Interviewer: What surface does the binder cover on this target, an HNH nuclease domain-containing protein from a Gammaproteobacteria bacterium? The binder is a nanobody, numbered sequentially along its chain.

The target sequence, possibly a single domain, is: MMTPRQQRLHAMTQQTHDSNCWIWQGQVSNSGYGRVMETQPDRSTKMVSAQTASYHAFVGAVPDGHLVRQRCGQRLCINPDHLELLAV

The starting nanobody is: QVQLVESGGGVVQAGGSLRLSCAASGSFSRILTMAWYRQAPGNVRRLVAAIFDGEPDPNYEDSVRGRFTISRDNAENTVSLQMNSLKPEDTAIYYCNVYYYPSPNSPPRKSWGQGTQVTVSS

The predicted pose of the binder on its target:
Amino acid sequence: MMTPRQQRLHAMTQQTHDSNCWIWQGQVSNSGYGRVMETQPDRSTKMVSAQTASYHAFVGAVPDGHLVRQRCGQRLCINPDHLELLAV
Amino acid sequence: QVQLVESGGGVVQAGGSLRLSCAASGSFSRILTMAWYRQAPGNVRRLVAAIFDGEPDPNYEDSVRGRFTISRDNAENTVSLQMNSLKPEDTAIYYCNVYYYPSPNSPPRKSWGQGTQVTVSS
């Protein structure tokens, strides 16, 4: 059973037949990546990338000096199985 | 399975208002999300507004915040979208969506309505 955060993220996607991608259906940035508003512990809100939110919800923390990237090449995919960390 | 019946679309002048309604029926264990999406010509379907179970505030796309209001009637399993101050950019097919458990031990599923056209003329 998924956590509420996992449920919200999964609910906002459409899964593709061919690649099993979870295509983000929410807000999209000018560069073509998904965006989502997250409520922080202090009840403030912060806009983060949808793939970063998915990685955090399903996989774990994103270490300093790293970004989340889709290894499938689909900018709107947030399937955690298709996400990887990239050192920068 | 959940069936969705949408109503309330139409043609309206810019600055006008419309109210969309969607009733969910059928068999399910629990509805987790009720939402409205829209699809403009040549674009993919995008979330407009959603009510997530357990969240106090609805989620809105930035371009509609302050103009659209989503509401849910849990007794009737109905979600509505009040759309005020409509702009030509709001022209789209609007789809009702539910994210739900069909049974307690099943994975969650989505159901979509047929869509209702909203056209905003300048």

Designer: The site takes in a helix near the target's N-terminus and the neighboring strands and loops. All structures and outcomes here are computed, and none is measured. Each candidate is built on the best design so far, the incumbent, and compared with it.

Interviewer: What does K110M do in the binder's CDR3?

Designer: The starting design has no reliable pose, so Lys110 has no known partner. The candidate underperforms in silico. It stays unplaced too, leaving no contacts to explain why.

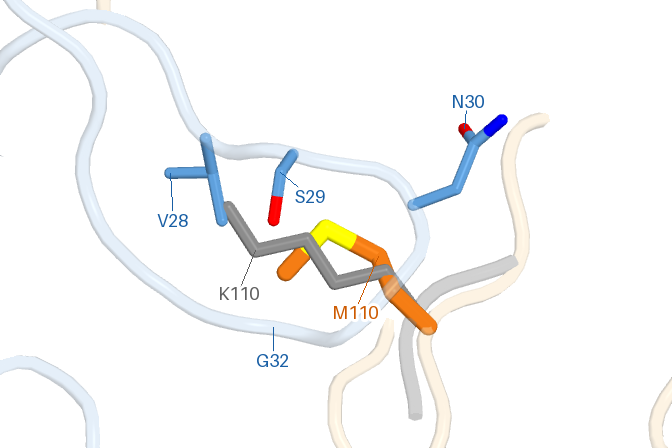
K110M near target Val28, Ser29 and Asn30, with the old binder laid onto the new pose; in close-ups, old side chains are gray, new ones orange and target residues blue. Throughout, dashed lines are the polar contacts of just the one model drawn; the text counts only contacts that most of the models share.

Interviewer: And Y99D, in the same loop?

Designer: Tyr99's partners are equally uncertain. The calculation disfavors trading its ring for a short acid, and no dependable pose emerges.

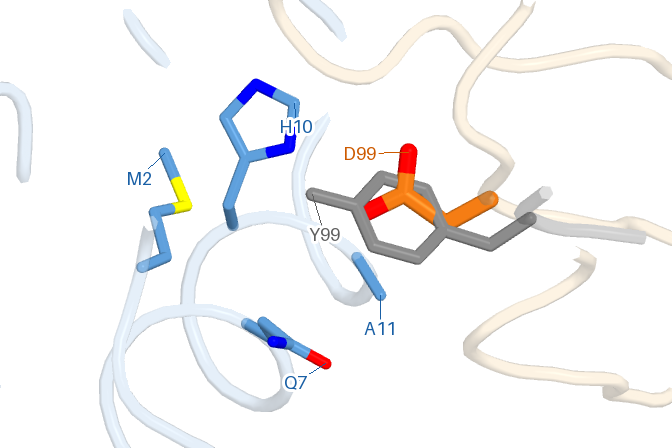
Y99D with target Gln7, His10 and Ala11.

Interviewer: What about K110Q?

Designer: This makes the unplaced lysine neutral but still polar. It underperforms, again without a settled pose. Both replacements remove a positive charge, which may matter.

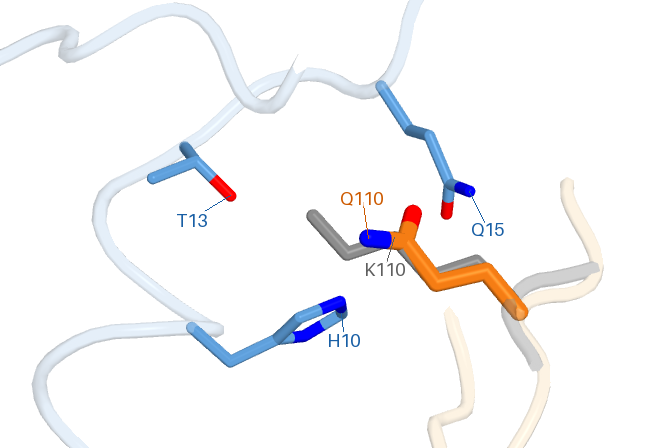
K110Q with target His10, Thr13 and Gln15, the old binder laid onto the new pose.

Interviewer: How does F52L fare in CDR2?

Designer: Phe52 has no contacts I can trust. Leucine, hydrophobic but without the ring, is disfavored, and the complex remains too uncertain to interpret.

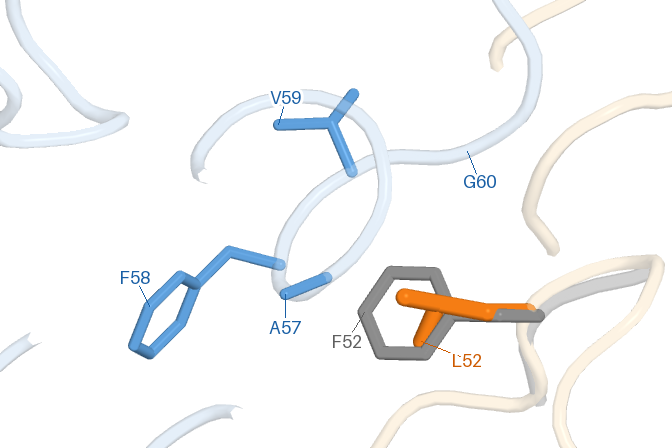
F52L with target Ala57, Phe58 and Val59, the old binder laid onto the new pose.

Interviewer: What if E55R reverses a charge in CDR2?

Designer: Glu55 has no established partner, and the reversal underperforms in silico. The binder still finds no clear position.

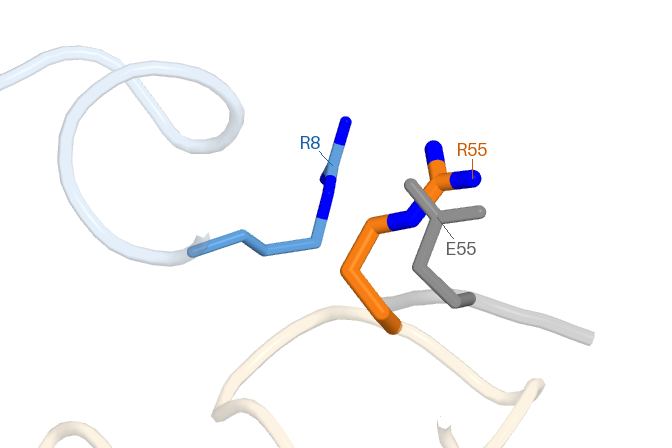
E55R with target Arg8.

Interviewer: What about L32I+F52E, across CDR1 and CDR2?

Designer: Neither old residue can be placed on the target. The pair is disfavored, yields no reliable pose, and leaves the two effects inseparable.

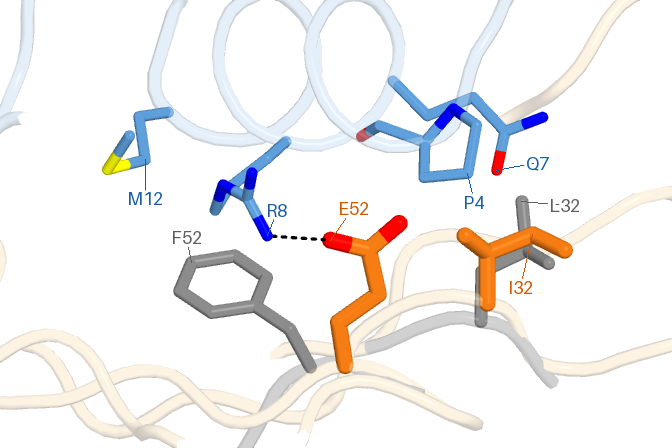
L32I+F52E with target Gln7, Arg8 and Met12.

Interviewer: And N59Q in CDR2?

Designer: Asn59 has no defined contact either. This candidate outperforms the start and becomes the incumbent. A confident pose appears, with Gln59 hydrogen-bonding to the backbone of target Met37. The extra methylene probably lets the amide reach that strand.

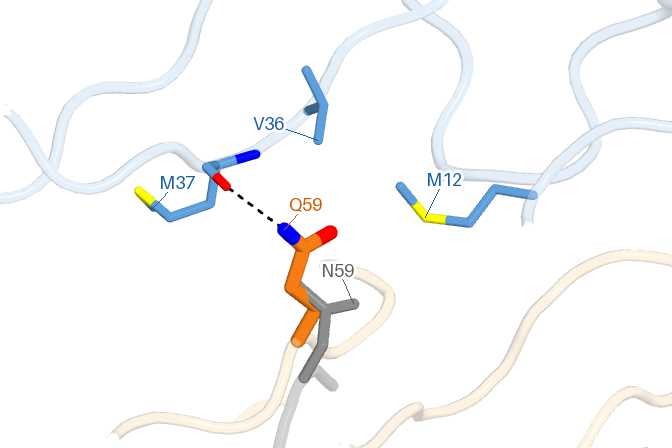
N59Q with target Met12, Val36 and Met37.

Interviewer: What happens with L32I+Y99F?

Designer: Binder Leu32 rests against target Gln7. Tyr99 lies along Gln7, His10 and Ala11 of the helix and hydrogen-bonds to His10. The calculation strongly disfavors the pair, and the pose becomes unreliable. Losing the tyrosine hydroxyl could be responsible, but so could isoleucine's different branching.

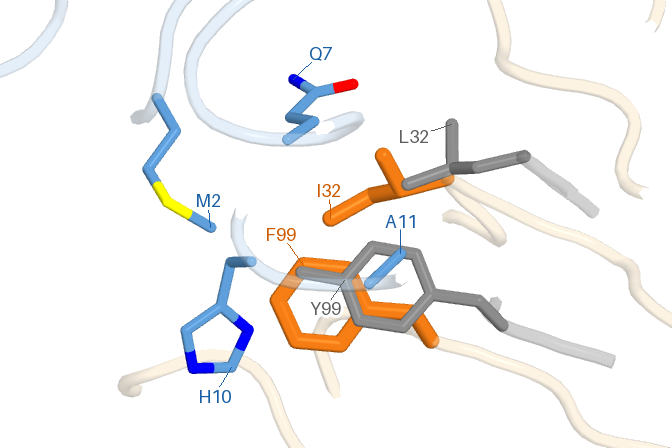
L32I+Y99F with target Gln7, His10 and Ala11.

Interviewer: How about Q59E+P108R?

Designer: Gln59 has its bond to the Met37 backbone, and CDR3's Pro108 leans on target Met2. The candidate underperforms by a wide margin, with no trustworthy pose. Glutamate cannot donate a hydrogen bond as glutamine can, and arginine adds bulk and charge at a nonpolar contact. Either might do the damage.

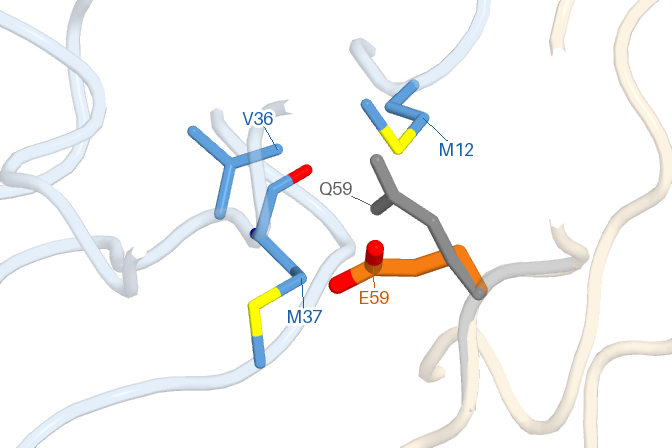
Q59E with target Met12, Val36 and Met37, the variant laid onto the earlier design's pose.

Interviewer: What does K110P do?

Designer: Lys110 now hydrogen-bonds to the backbone of target Ala11 and Thr13 and packs against Ala11. Proline is heavily disfavored, and the pose is lost. It has no donor to offer and may also distort the loop.

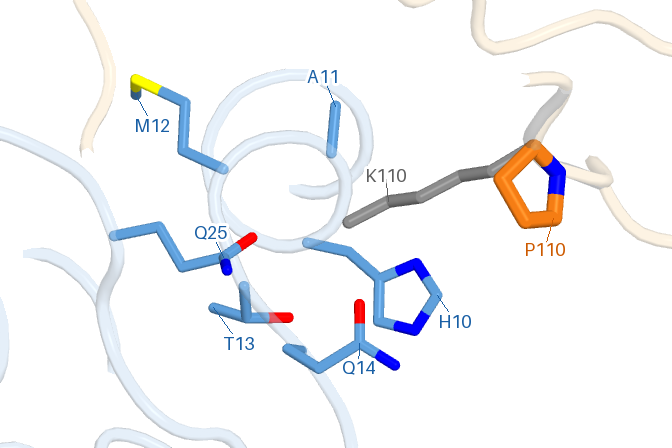
K110P with target Ala11, Met12 and Thr13, the variant laid onto the earlier design's pose.

Interviewer: And Y99F+Y101A, both in CDR3?

Designer: Tyr99 holds the helix around His10, while Tyr101 hydrogen-bonds to target Gln7. The candidate underperforms badly and cannot be placed with confidence. Both hydroxyls go, along with one ring, which plausibly loosens the modelled grip, though neither mutation is isolated.

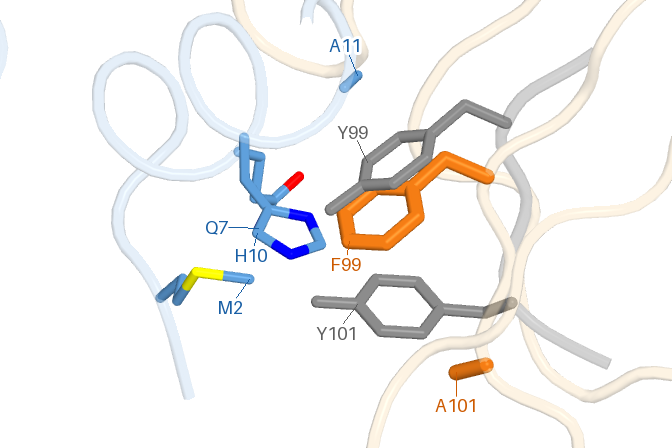
Y99F+Y101A with target Gln7, His10 and Ala11.

Interviewer: What about T33S in CDR1?

Designer: Thr33 only grazes target Ala11. The calculation strongly favors serine, making this the incumbent. Ser33 grazes Ala11 just as lightly, so the contacts do not explain the gain. Dropping a methyl might ease local crowding.

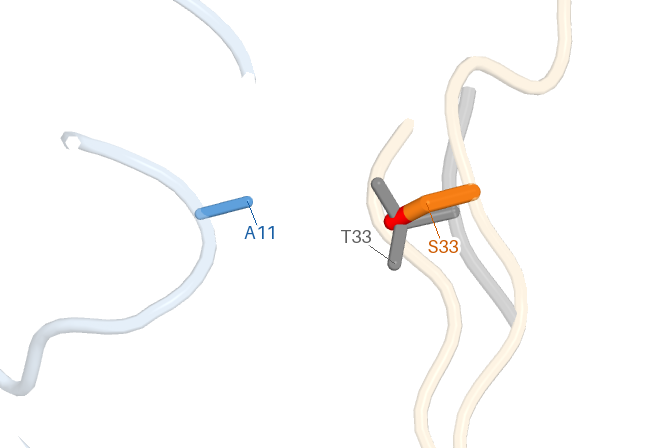
T33S with target Ala11.

Interviewer: How does Y99S fare?

Designer: Tyr99 still spans Gln7, His10 and Ala11, bonded to His10. Serine greatly underperforms in silico, and no firm pose survives. It keeps a hydroxyl but presumably lacks the ring's reach and packing surface.

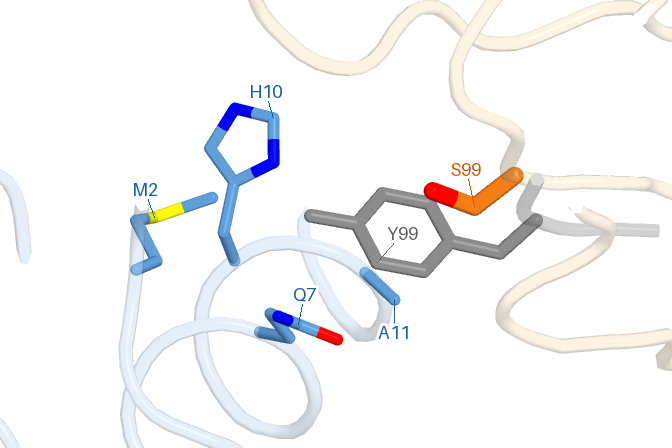
Y99S with target Gln7, His10 and Ala11.

Interviewer: What of F52Y+P56Y in CDR2?

Designer: Phe52 sits against target Arg8 and Met12, and Pro56 brushes target Arg43. The pair is strongly disfavored and leaves the pose uncertain. An added hydroxyl may not fit beside Met12, or replacing proline with a large ring may reshape the loop.

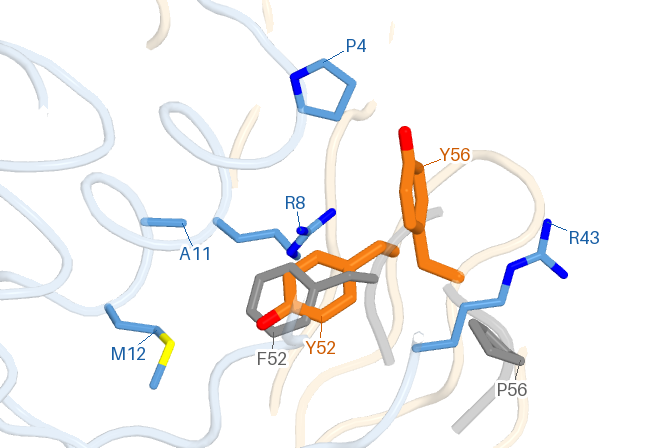
F52Y+P56Y with target Arg8, Met12 and Arg43.

Interviewer: And P56E+P108Q?

Designer: Pro56 has that faint contact with Arg43, and Pro108 packs against Met2. The candidate underperforms. Glu56 packs against target Arg8 and forms a salt bridge with it, and binder Asp62 gains a backbone hydrogen bond with target Gln27. However, Gln108 only skims Met2, binder Glu55 stops packing on Arg8, and Tyr101 loses its packing on target Met1. Those losses may outweigh the gains, so a new salt bridge is no guarantee.

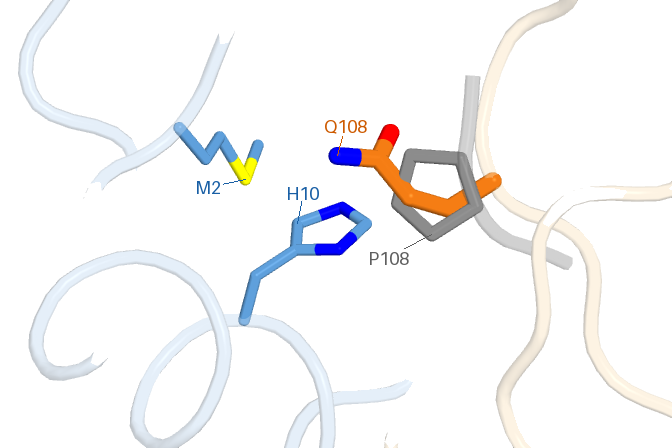
P108Q with target Met2 and His10.

Interviewer: What does L32V+D57E do?

Designer: Leu32 rests on Gln7, while CDR2's Asp57 has no lasting target contact. The candidate outperforms the incumbent in silico and replaces it. Val32 keeps the Gln7 contact, Glu57 stays unengaged, and Gln59 now packs against Met37 as well. The binder may sit a little more snugly, but neither mutation can take the credit alone.

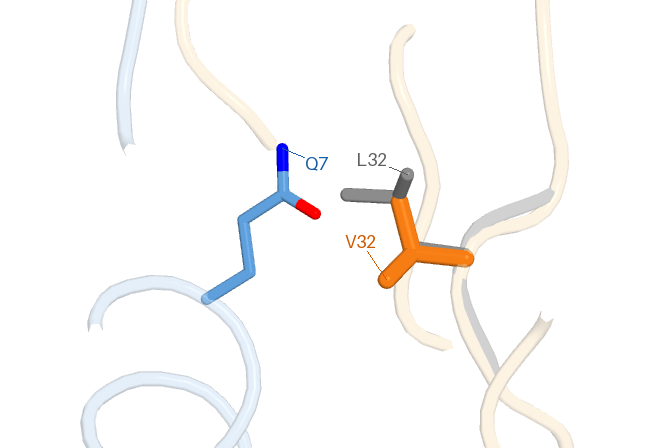
L32V with target Gln7.

Interviewer: How about R30E+Q59N?

Designer: CDR1's Arg30 lightly touches Gln7, and Gln59 both bonds to and packs against Met37. The calculation disfavors this pair by a large margin. Glu30 just reaches Met1, Asn59 merely brushes Met12, and Glu55 loses its packing on Arg8. Asparagine again seems too short for Met37, although the charge reversal may contribute.

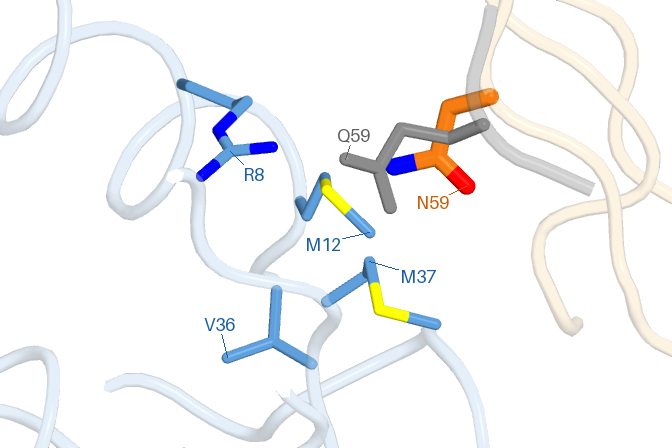
Q59N with target Met12, Val36 and Met37.

Interviewer: And Y99N?

Designer: Tyr99 retains its helix packing and His10 bond. Asparagine underperforms severely, with no dependable pose. Like serine, it can form hydrogen bonds but is probably too small to cover this surface.

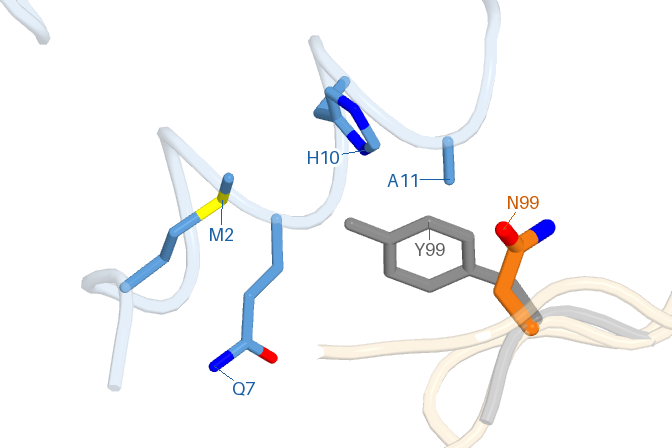
Y99N with target Gln7, His10 and Ala11.

Interviewer: Which design comes out best overall?

Designer: The one carrying L32V+T33S+D57E+N59Q. It far outperforms the start in silico and has a confident predicted interface.

Its sequence is: QVQLVESGGGVVQAGGSLRLSCAASGSFSRIVSMAWYRQAPGNVRRLVAAIFDGEPEPQYEDSVRGRFTISRDNAENTVSLQMNSLKPEDTAIYYCNVYYYPSPNSPPRKSWGQGTQVTVSS

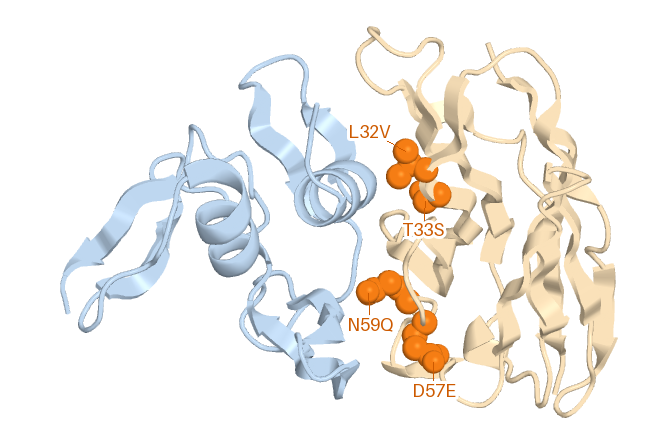
The final complex, with the target pale blue, the binder pale orange and side chains that differ from the start as orange spheres.

Interviewer: So what does this target want from a binder?

Designer: The predictions favor covering its helix with aromatic side chains. Binder Tyr99 packs along Gln7, His10 and Ala11 and bonds to His10, while Phe52 covers Arg8, Ala11 and Met12. Around them, Tyr101 bonds to Gln7, Val32 rests against it, the acidic Glu55 forms a salt bridge with Arg8, and Pro108 meets Met2. A small serine is preferred to threonine at binder position 33.

They also favor long hydrogen-bond donors that reach the target's backbone: Gln59 for Met37, and Lys110 for Ala11 and Thr13. The framework contributes too, though no candidate tests it. Binder Arg46 bonds to the Trp24 backbone, Leu47 packs against Met12 and pairs backbones with Gln25, Tyr37 lies against Gln25, and Asp62 engages Gln27.

The calculation argues against small polar residues at binder position 99, shortening Gln59, and proline at 110. On weaker evidence, from uncertain poses or paired mutations, it also discourages neutralizing Lys110, reversing Glu55's charge, and replacing Phe52 or Pro108.